# Side-chain substitutions in a minibinder against a DUF3572 protein

The target was a DUF3572 domain-containing protein from Alphaproteobacteria, and the sequence used may represent a single domain of it. Its site was a largely helical surface, rich in leucine and alanine, with charged residues nearby.

Target sequence: MAKREPEPGLQDAETVGLAALAFLAEDAPRLGRFLALTGIGPDQLRSAADAPETLLAVLDHLLGDESLLLVFASTRGIRPETLVPAREALARTLGSETVHE

Starting 92-residue minibinder: SLVFFLFIELKDGVLTLYPGDDEIVIEDPNATVEVELKAGNKSKKFRVEIEYDEDEDEYEITVYDENGNEVAESEIDASEDEAYFIVIITQN

Computed backbone of the complex, before any changes:
């Protein structure tokens, strides 16, 4: 291994979040459960799918369900350990709107 | 890179595409439609090819860019009474 991987930037974190959202959306029971657990309606999702709040919620949903997370990772060819750094990058974006240092 | 969304609703065996504020109802299970998708203040046209697979009871959605390159593909279980799907398209 020549080099350790860099920390994901916001763009990379958004890409992971969007892939996770697409994975849920491919299966009606999975998407429906996500919407029910988060309280997000379909119209709200259409208007704000790429919002950091939405993508963070998607990643937290997967991180809280290990079996679902593993299916996502194998289906999309994404290593599951990349989700925590992506989630943290999105959370930093949300925190920076109202919090100084 | 630009990211485009195509939202899809399946209801009572009928697909509806939402390429923005507009809706396109798909009444032929084997259809090809052109949609204009937006990313911020940019827009691009895509061709959406829909094919119903009777053996799997699935819709196969394939999206092509203006040059004819496949840029996205999705499979939708047609047995659902009502469901929502999102096809996400990343462009350079």

The binder met this site with its β-strands. From strand 1, Val3 touched target Leu18, Phe5 lay against Leu18, Ala49 and Asp50, and Phe7 against Arg46. Tyr18 on strand 2 also met Arg46. From strand 7, Tyr84 covered target Pro42, Ile86 contacted Ala25 and Leu45, and Ile88 reached Ala22.

All structures and binding outcomes here were computed, and none was measured. Each candidate was made from the best design so far, called the template, and compared with it. Substitutions always refer to the binder.

## Phe7Tyr

The first candidate added a hydroxyl to Phe7, whose ring rested against target Arg46. Predicted affinity was lower, and the starting design remained the template. The candidate could not be placed reliably on the target. Tyrosine often pairs well with arginine, but here the hydroxyl may have lacked room or a hydrogen-bonding partner.

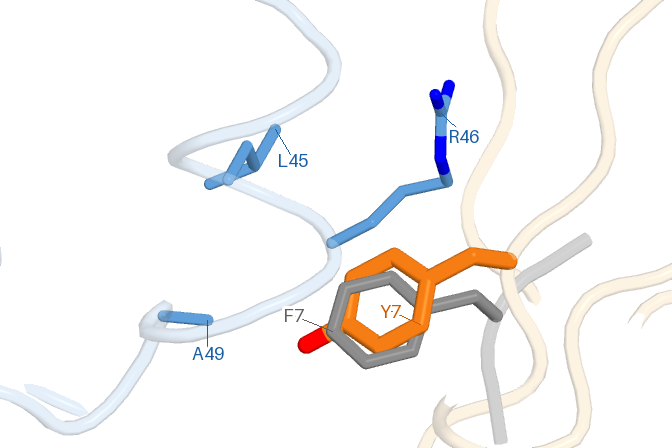
Phe7Tyr is shown near target Leu45, Arg46 and Ala49, with the old side chain in gray, the new one in orange and target residues in blue. Throughout, dashed lines are the polar contacts of just the one model drawn; only those that persist from model to model count as bonds in the text.

## Asp22Glu

Binder Asp22, a loop residue with no consistent target contact, was lengthened to glutamate. Predicted affinity was essentially unchanged, and the substitution was not kept. Glu22 also stayed clear of the target, so a neutral result was reasonable for a swap that preserved the charge.

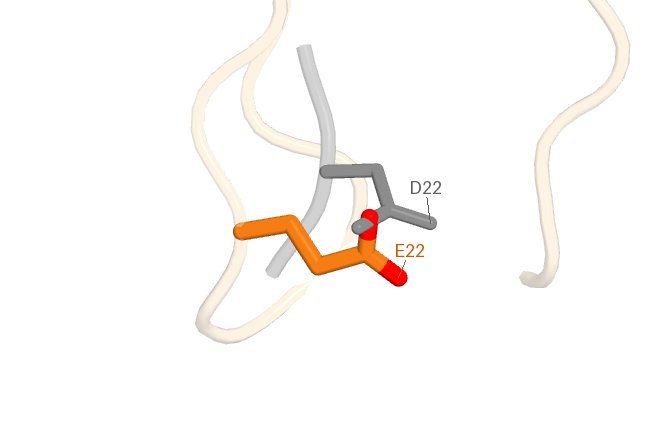
Asp22Glu is shown with no target residue close enough to be drawn.

## Ile86Lys

Ile86 on strand 7 sat against target Ala25 and Leu45, and this candidate replaced it with lysine. It underperformed in silico and was set aside. No dependable binding arrangement emerged. A likely cause was the cost of stripping water from a charged amine to place it among nonpolar side chains.

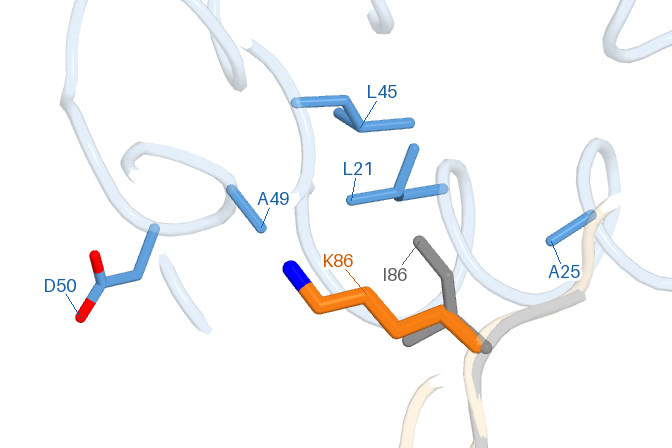
Ile86Lys is overlaid on the template's pose, near target Leu21, Ala25, Leu45, Ala49 and Asp50.

## Ile86Tyr

The same isoleucine, in contact with Ala25 and Leu45, was next exchanged for tyrosine. This substitution was expected to reduce affinity and was dropped. The modelled complex was again uncertain. Taken with lysine, the result suggested a space suited to a compact aliphatic group, which a rigid, polar-tipped ring would fit poorly.

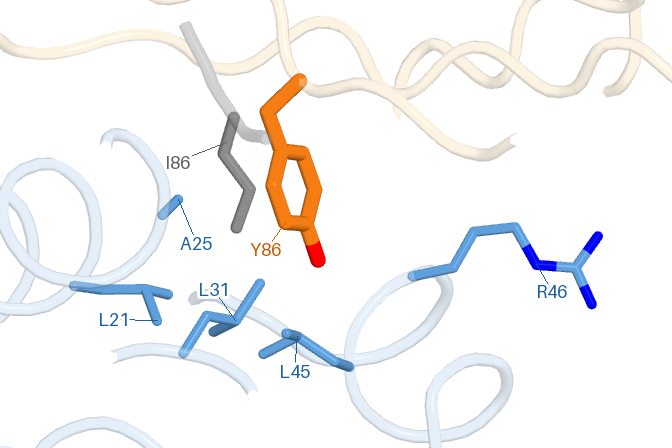
Ile86Tyr is shown with target Leu21, Ala25, Leu31, Leu45 and Arg46.

## Phe85Tyr

Phe85 on strand 7 only grazed target Ala28. With tyrosine in its place, predicted affinity fell, and the template stayed as it was. The candidate's position on the target was poorly defined, so no specific contact could be blamed. Extending a ring that already made little contact may have made it harder to accommodate.

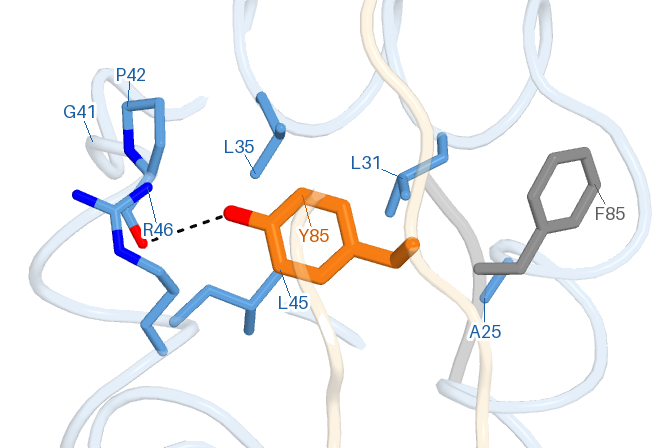
Phe85Tyr is shown with target Ala25, Leu31, Leu35, Gly41, Pro42, Leu45 and Arg46.

## Phe7Thr

This candidate traded the Phe7 ring beside target Arg46 for a small, polar threonine. It underperformed the template in silico and was discarded, with no trustworthy model of the complex. Threonine suits β-strands but probably could not replace the broad face that phenylalanine offered the arginine. Both alternatives pointed to a preference for a large, wholly nonpolar side chain.

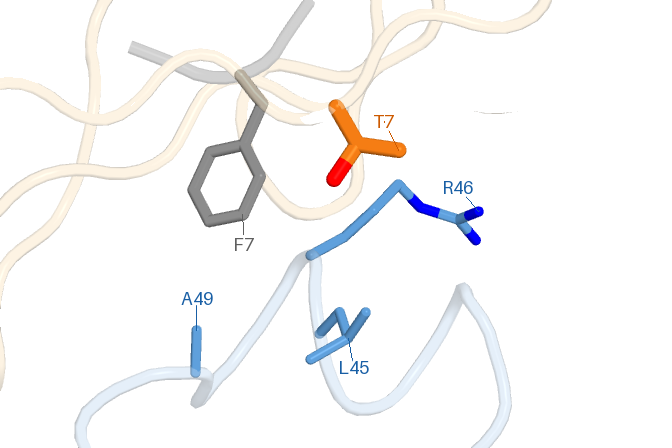
Phe7Thr is shown beside target Leu45, Arg46 and Ala49.

## Tyr84Leu

Tyr84, which lay over target Pro42, became leucine. Predicted affinity was lower, so tyrosine stayed. The way this candidate would bind was left unresolved. Aromatic rings stack favorably against proline, and a branched aliphatic group may have been a poor stand-in for that flat surface.

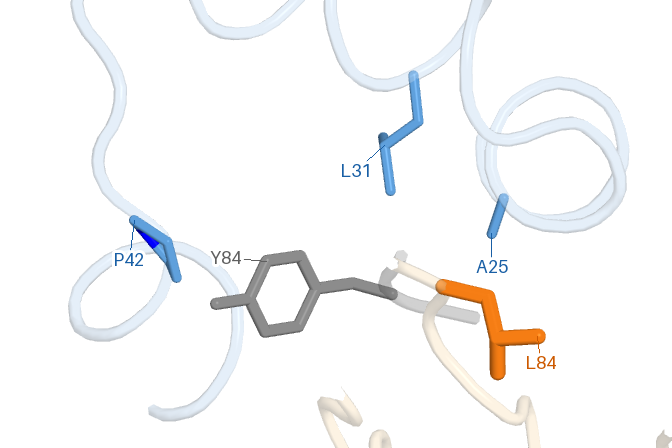
Tyr84Leu is shown with target Ala25, Leu31 and Pro42.

## Tyr84Gly

Glycine at position 84 removed the side chain that met target Pro42 altogether. The change was expected to reduce affinity and was not adopted. No convincing complex was obtained. Loss of the ring could account for this result and the leucine one alike, although glycine may also have loosened the strand.

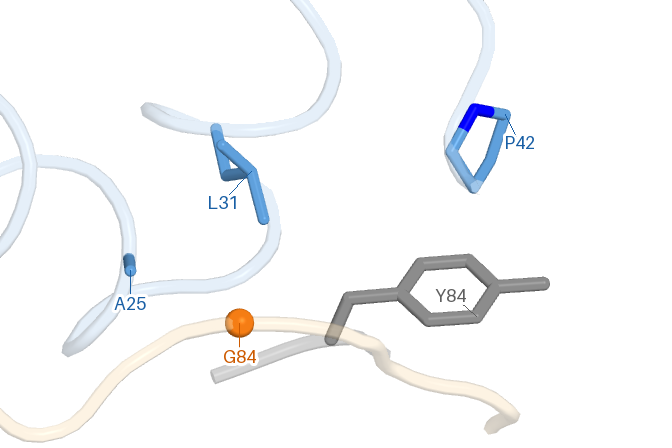
Tyr84Gly is shown near target Ala25, Leu31 and Pro42.

## Phe7Tyr and Tyr84Leu

Two earlier substitutions were combined, altering the rings that touched target Arg46 and Pro42, respectively. The pair underperformed in silico, leaving the starting design as the template. Its placement was as doubtful as that of either single variant, and nothing suggested that one change compensated for the other.

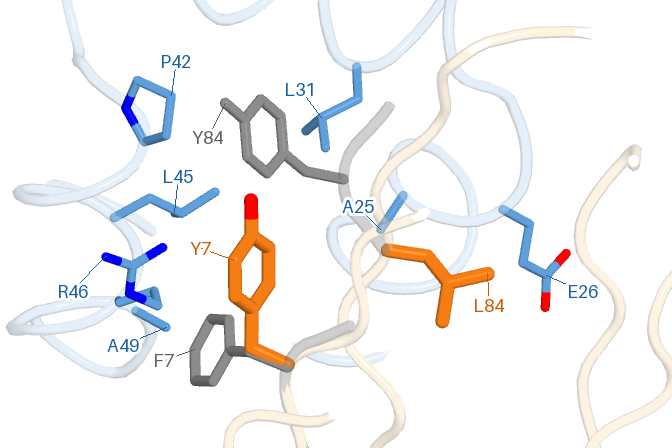
Phe7Tyr and Tyr84Leu are overlaid on the template's pose, with target Ala25, Glu26, Leu31, Pro42, Leu45, Arg46 and Ala49.

## Phe85Leu

Position 85, where phenylalanine merely brushed target Ala28, was changed to leucine. Predicted affinity was much higher, and this candidate became the template.

Leu85 settled against target Glu26, Asp27 and Ala28, around a short loop between helices. Next door, the backbone of binder Ile86 gained a hydrogen bond to the backbone of target Ala25. The smaller, branched side chain probably fitted this contour better than either aromatic ring, letting the main chains approach closely enough to bond. Acidic residues can support such nonpolar contact through their backbone and methylene carbons.

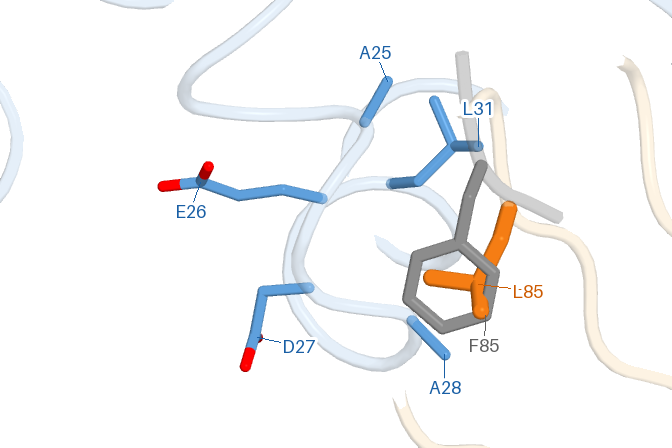
Phe85Leu is shown with target Ala25, Glu26, Asp27, Ala28 and Leu31.

## Asp28Glu and Ser74Val

This candidate changed binder Asp28, a loop residue with no lasting target contact, and Ser74 on strand 6, which lightly touched target Glu26. It outperformed the template in silico, and both substitutions were carried forward.

Val74 made fuller contact with Glu26, while binder Glu28 remained away from the interface. Valine favors β-strands and could cover the nonpolar stem of the glutamate, making it the more plausible contributor. Neither substitution was tested alone, however, so the gain belonged to the pair.

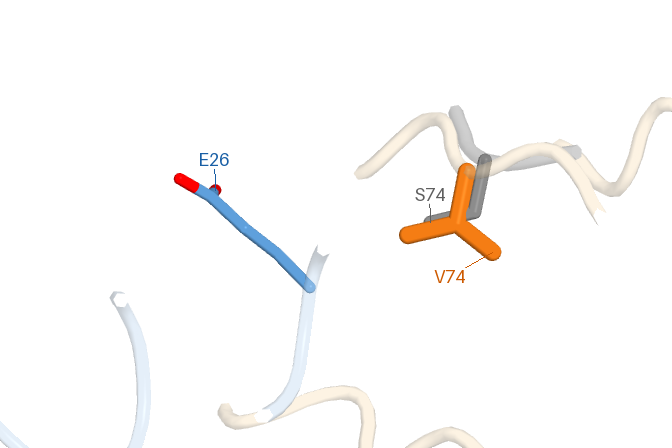
Ser74Val is shown next to target Glu26.

## Val3Phe and Leu85His

In this template, Val3 had only slight contact with target Leu18, while Leu85 lay against Glu26, Asp27 and Ala28. Replacing them with phenylalanine and histidine, respectively, was expected to reduce affinity sharply. Neither was kept.

The binder moved on the target. Phe3 engaged Leu18 and Ala19, Phe5 reached Leu21, and Ile86 reached Leu31. His85, however, barely reached Ala28, and the backbone hydrogen bond to Ala25 disappeared. The added contacts evidently did not offset these losses. Histidine may have fitted the loop as poorly as the other rings, but the bulkier Phe3 could also have displaced the binder.

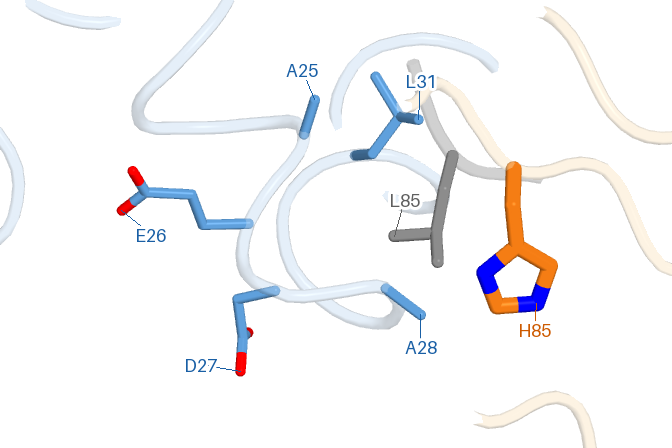
Leu85His is shown with target Ala25, Glu26, Asp27, Ala28 and Leu31.

## Tyr18Glu

Binder Tyr18 on strand 2 rested against target Arg46, and glutamate put a negative charge in its place. Predicted affinity was lower, and tyrosine was retained.

Glu18 still contacted Arg46 and even formed a salt bridge with it. Exposed ion pairs often contribute little, because both partners already interact well with water. The tyrosine ring probably offered more, by covering the arginine and perhaps through cation–π attraction.

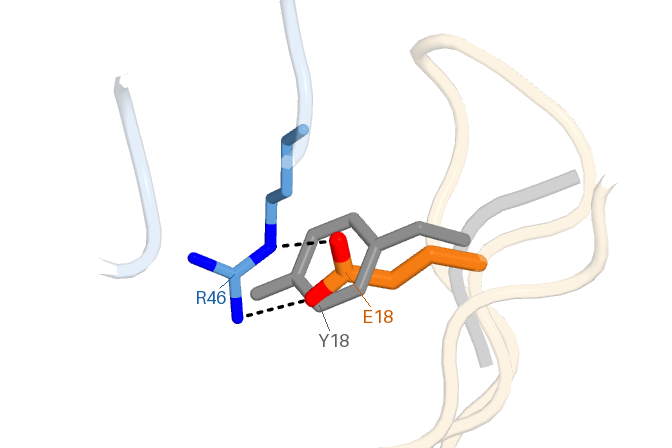
Tyr18Glu is shown beside target Arg46.

## Val74Ser and Leu85Met

Val74, in contact with target Glu26, was returned to serine, and Leu85, against Glu26, Asp27 and Ala28, became methionine. This candidate underperformed by a wide margin in silico and was not pursued.

Ser74 had no stable contact, and Met85 held on to Ala28 alone. Ile86 picked up Leu31 but lost both its side-chain contact and its backbone hydrogen bond with Ala25. Unbranched, flexible methionine may not have reproduced leucine's shape, although its effect could not be separated from the loss of valine.

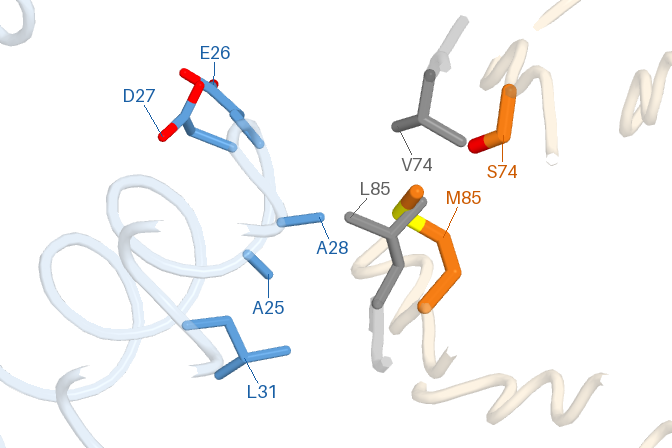
Leu85Met and Val74Ser are shown with target Ala25, Glu26, Asp27, Ala28 and Leu31.

## Ile86Leu

Ile86, which contacted target Ala25 and Leu45 and bonded to the Ala25 backbone, was replaced by its isomer leucine. The substitution was expected to enhance affinity, and the candidate became the new template.

Leu86 preserved those interactions and also reached target Leu21. Moving the branch one carbon outward likely filled the nonpolar space better, without the charge of lysine or the bulk of tyrosine.

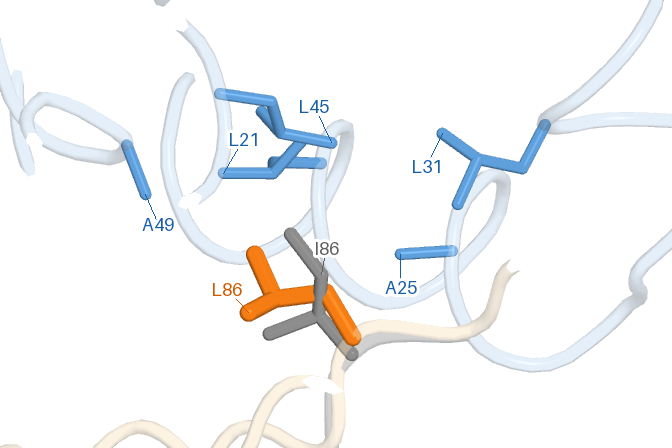
Ile86Leu is shown with target Leu21, Ala25, Leu31, Leu45 and Ala49.

## Ile76Val

Ile76 on strand 6, in marginal contact with target Ala28, was shortened to valine. The candidate performed about the same in silico, and the template was left unchanged. Val76 skimmed Ala28 much as isoleucine had, suggesting that the missing carbon contributed little.

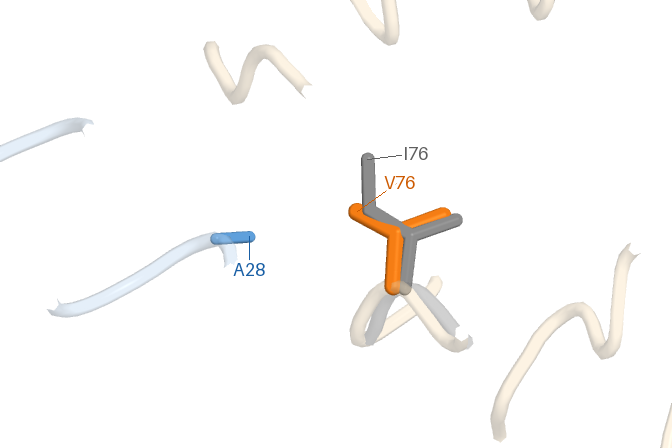
Ile76Val is shown near target Ala28.

## The resulting design

The best design carried Asp28Glu, Ser74Val, Phe85Leu and Ile86Leu. Its predicted affinity was much higher than that of the starting binder, and its interface was modelled with confidence.

Final sequence: SLVFFLFIELKDGVLTLYPGDDEIVIEEPNATVEVELKAGNKSKKFRVEIEYDEDEDEYEITVYDENGNEVAEVEIDASEDEAYLLVIITQN

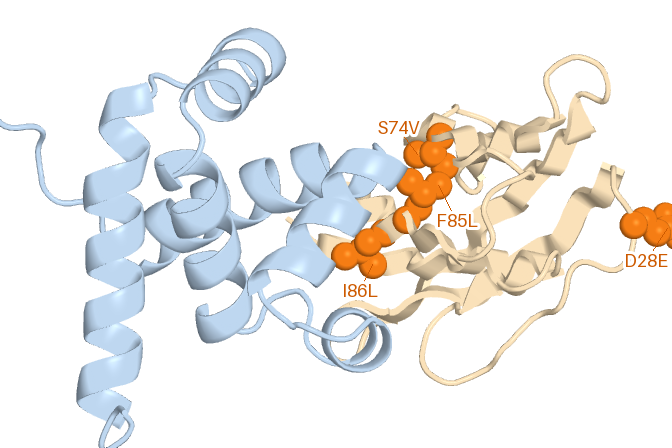
The whole final complex is shown with the target in pale blue, the binder in pale orange and the side chains that differ from the start as orange spheres.

## What this target wants from a binder

The predictions favored compact, branched aliphatic side chains in the middle of strand 7. Leu85 fitted against target Glu26, Asp27 and Ala28, and Leu86 against Leu21, Ala25 and Leu45. The backbone hydrogen bond from position 86 to Ala25 appeared worth protecting, as it arrived with the large predicted gain and was absent in both large losses. Val74 beside target Glu26 was also favored, though only tested alongside other changes.

Aromatic rings were preferred elsewhere: Tyr84 on target Pro42, Tyr18 on Arg46, and Phe7, which finally spanned Pro42, Leu45 and Arg46. Binder Phe5, against Leu18, Ala49 and Asp50, and Ile88, against Leu21 and Ala22, completed the interface but were never varied.

The predictions argued against rings at position 85, charge or aromatic bulk at 86, tyrosine or threonine at 7, and giving up the ring at 84 or 18, even for a salt bridge at the latter. Conservative changes at binder positions 22 and 76 made little difference. Overall, they favored closely fitted nonpolar and aromatic surfaces, with the binder's backbone held against target Ala25.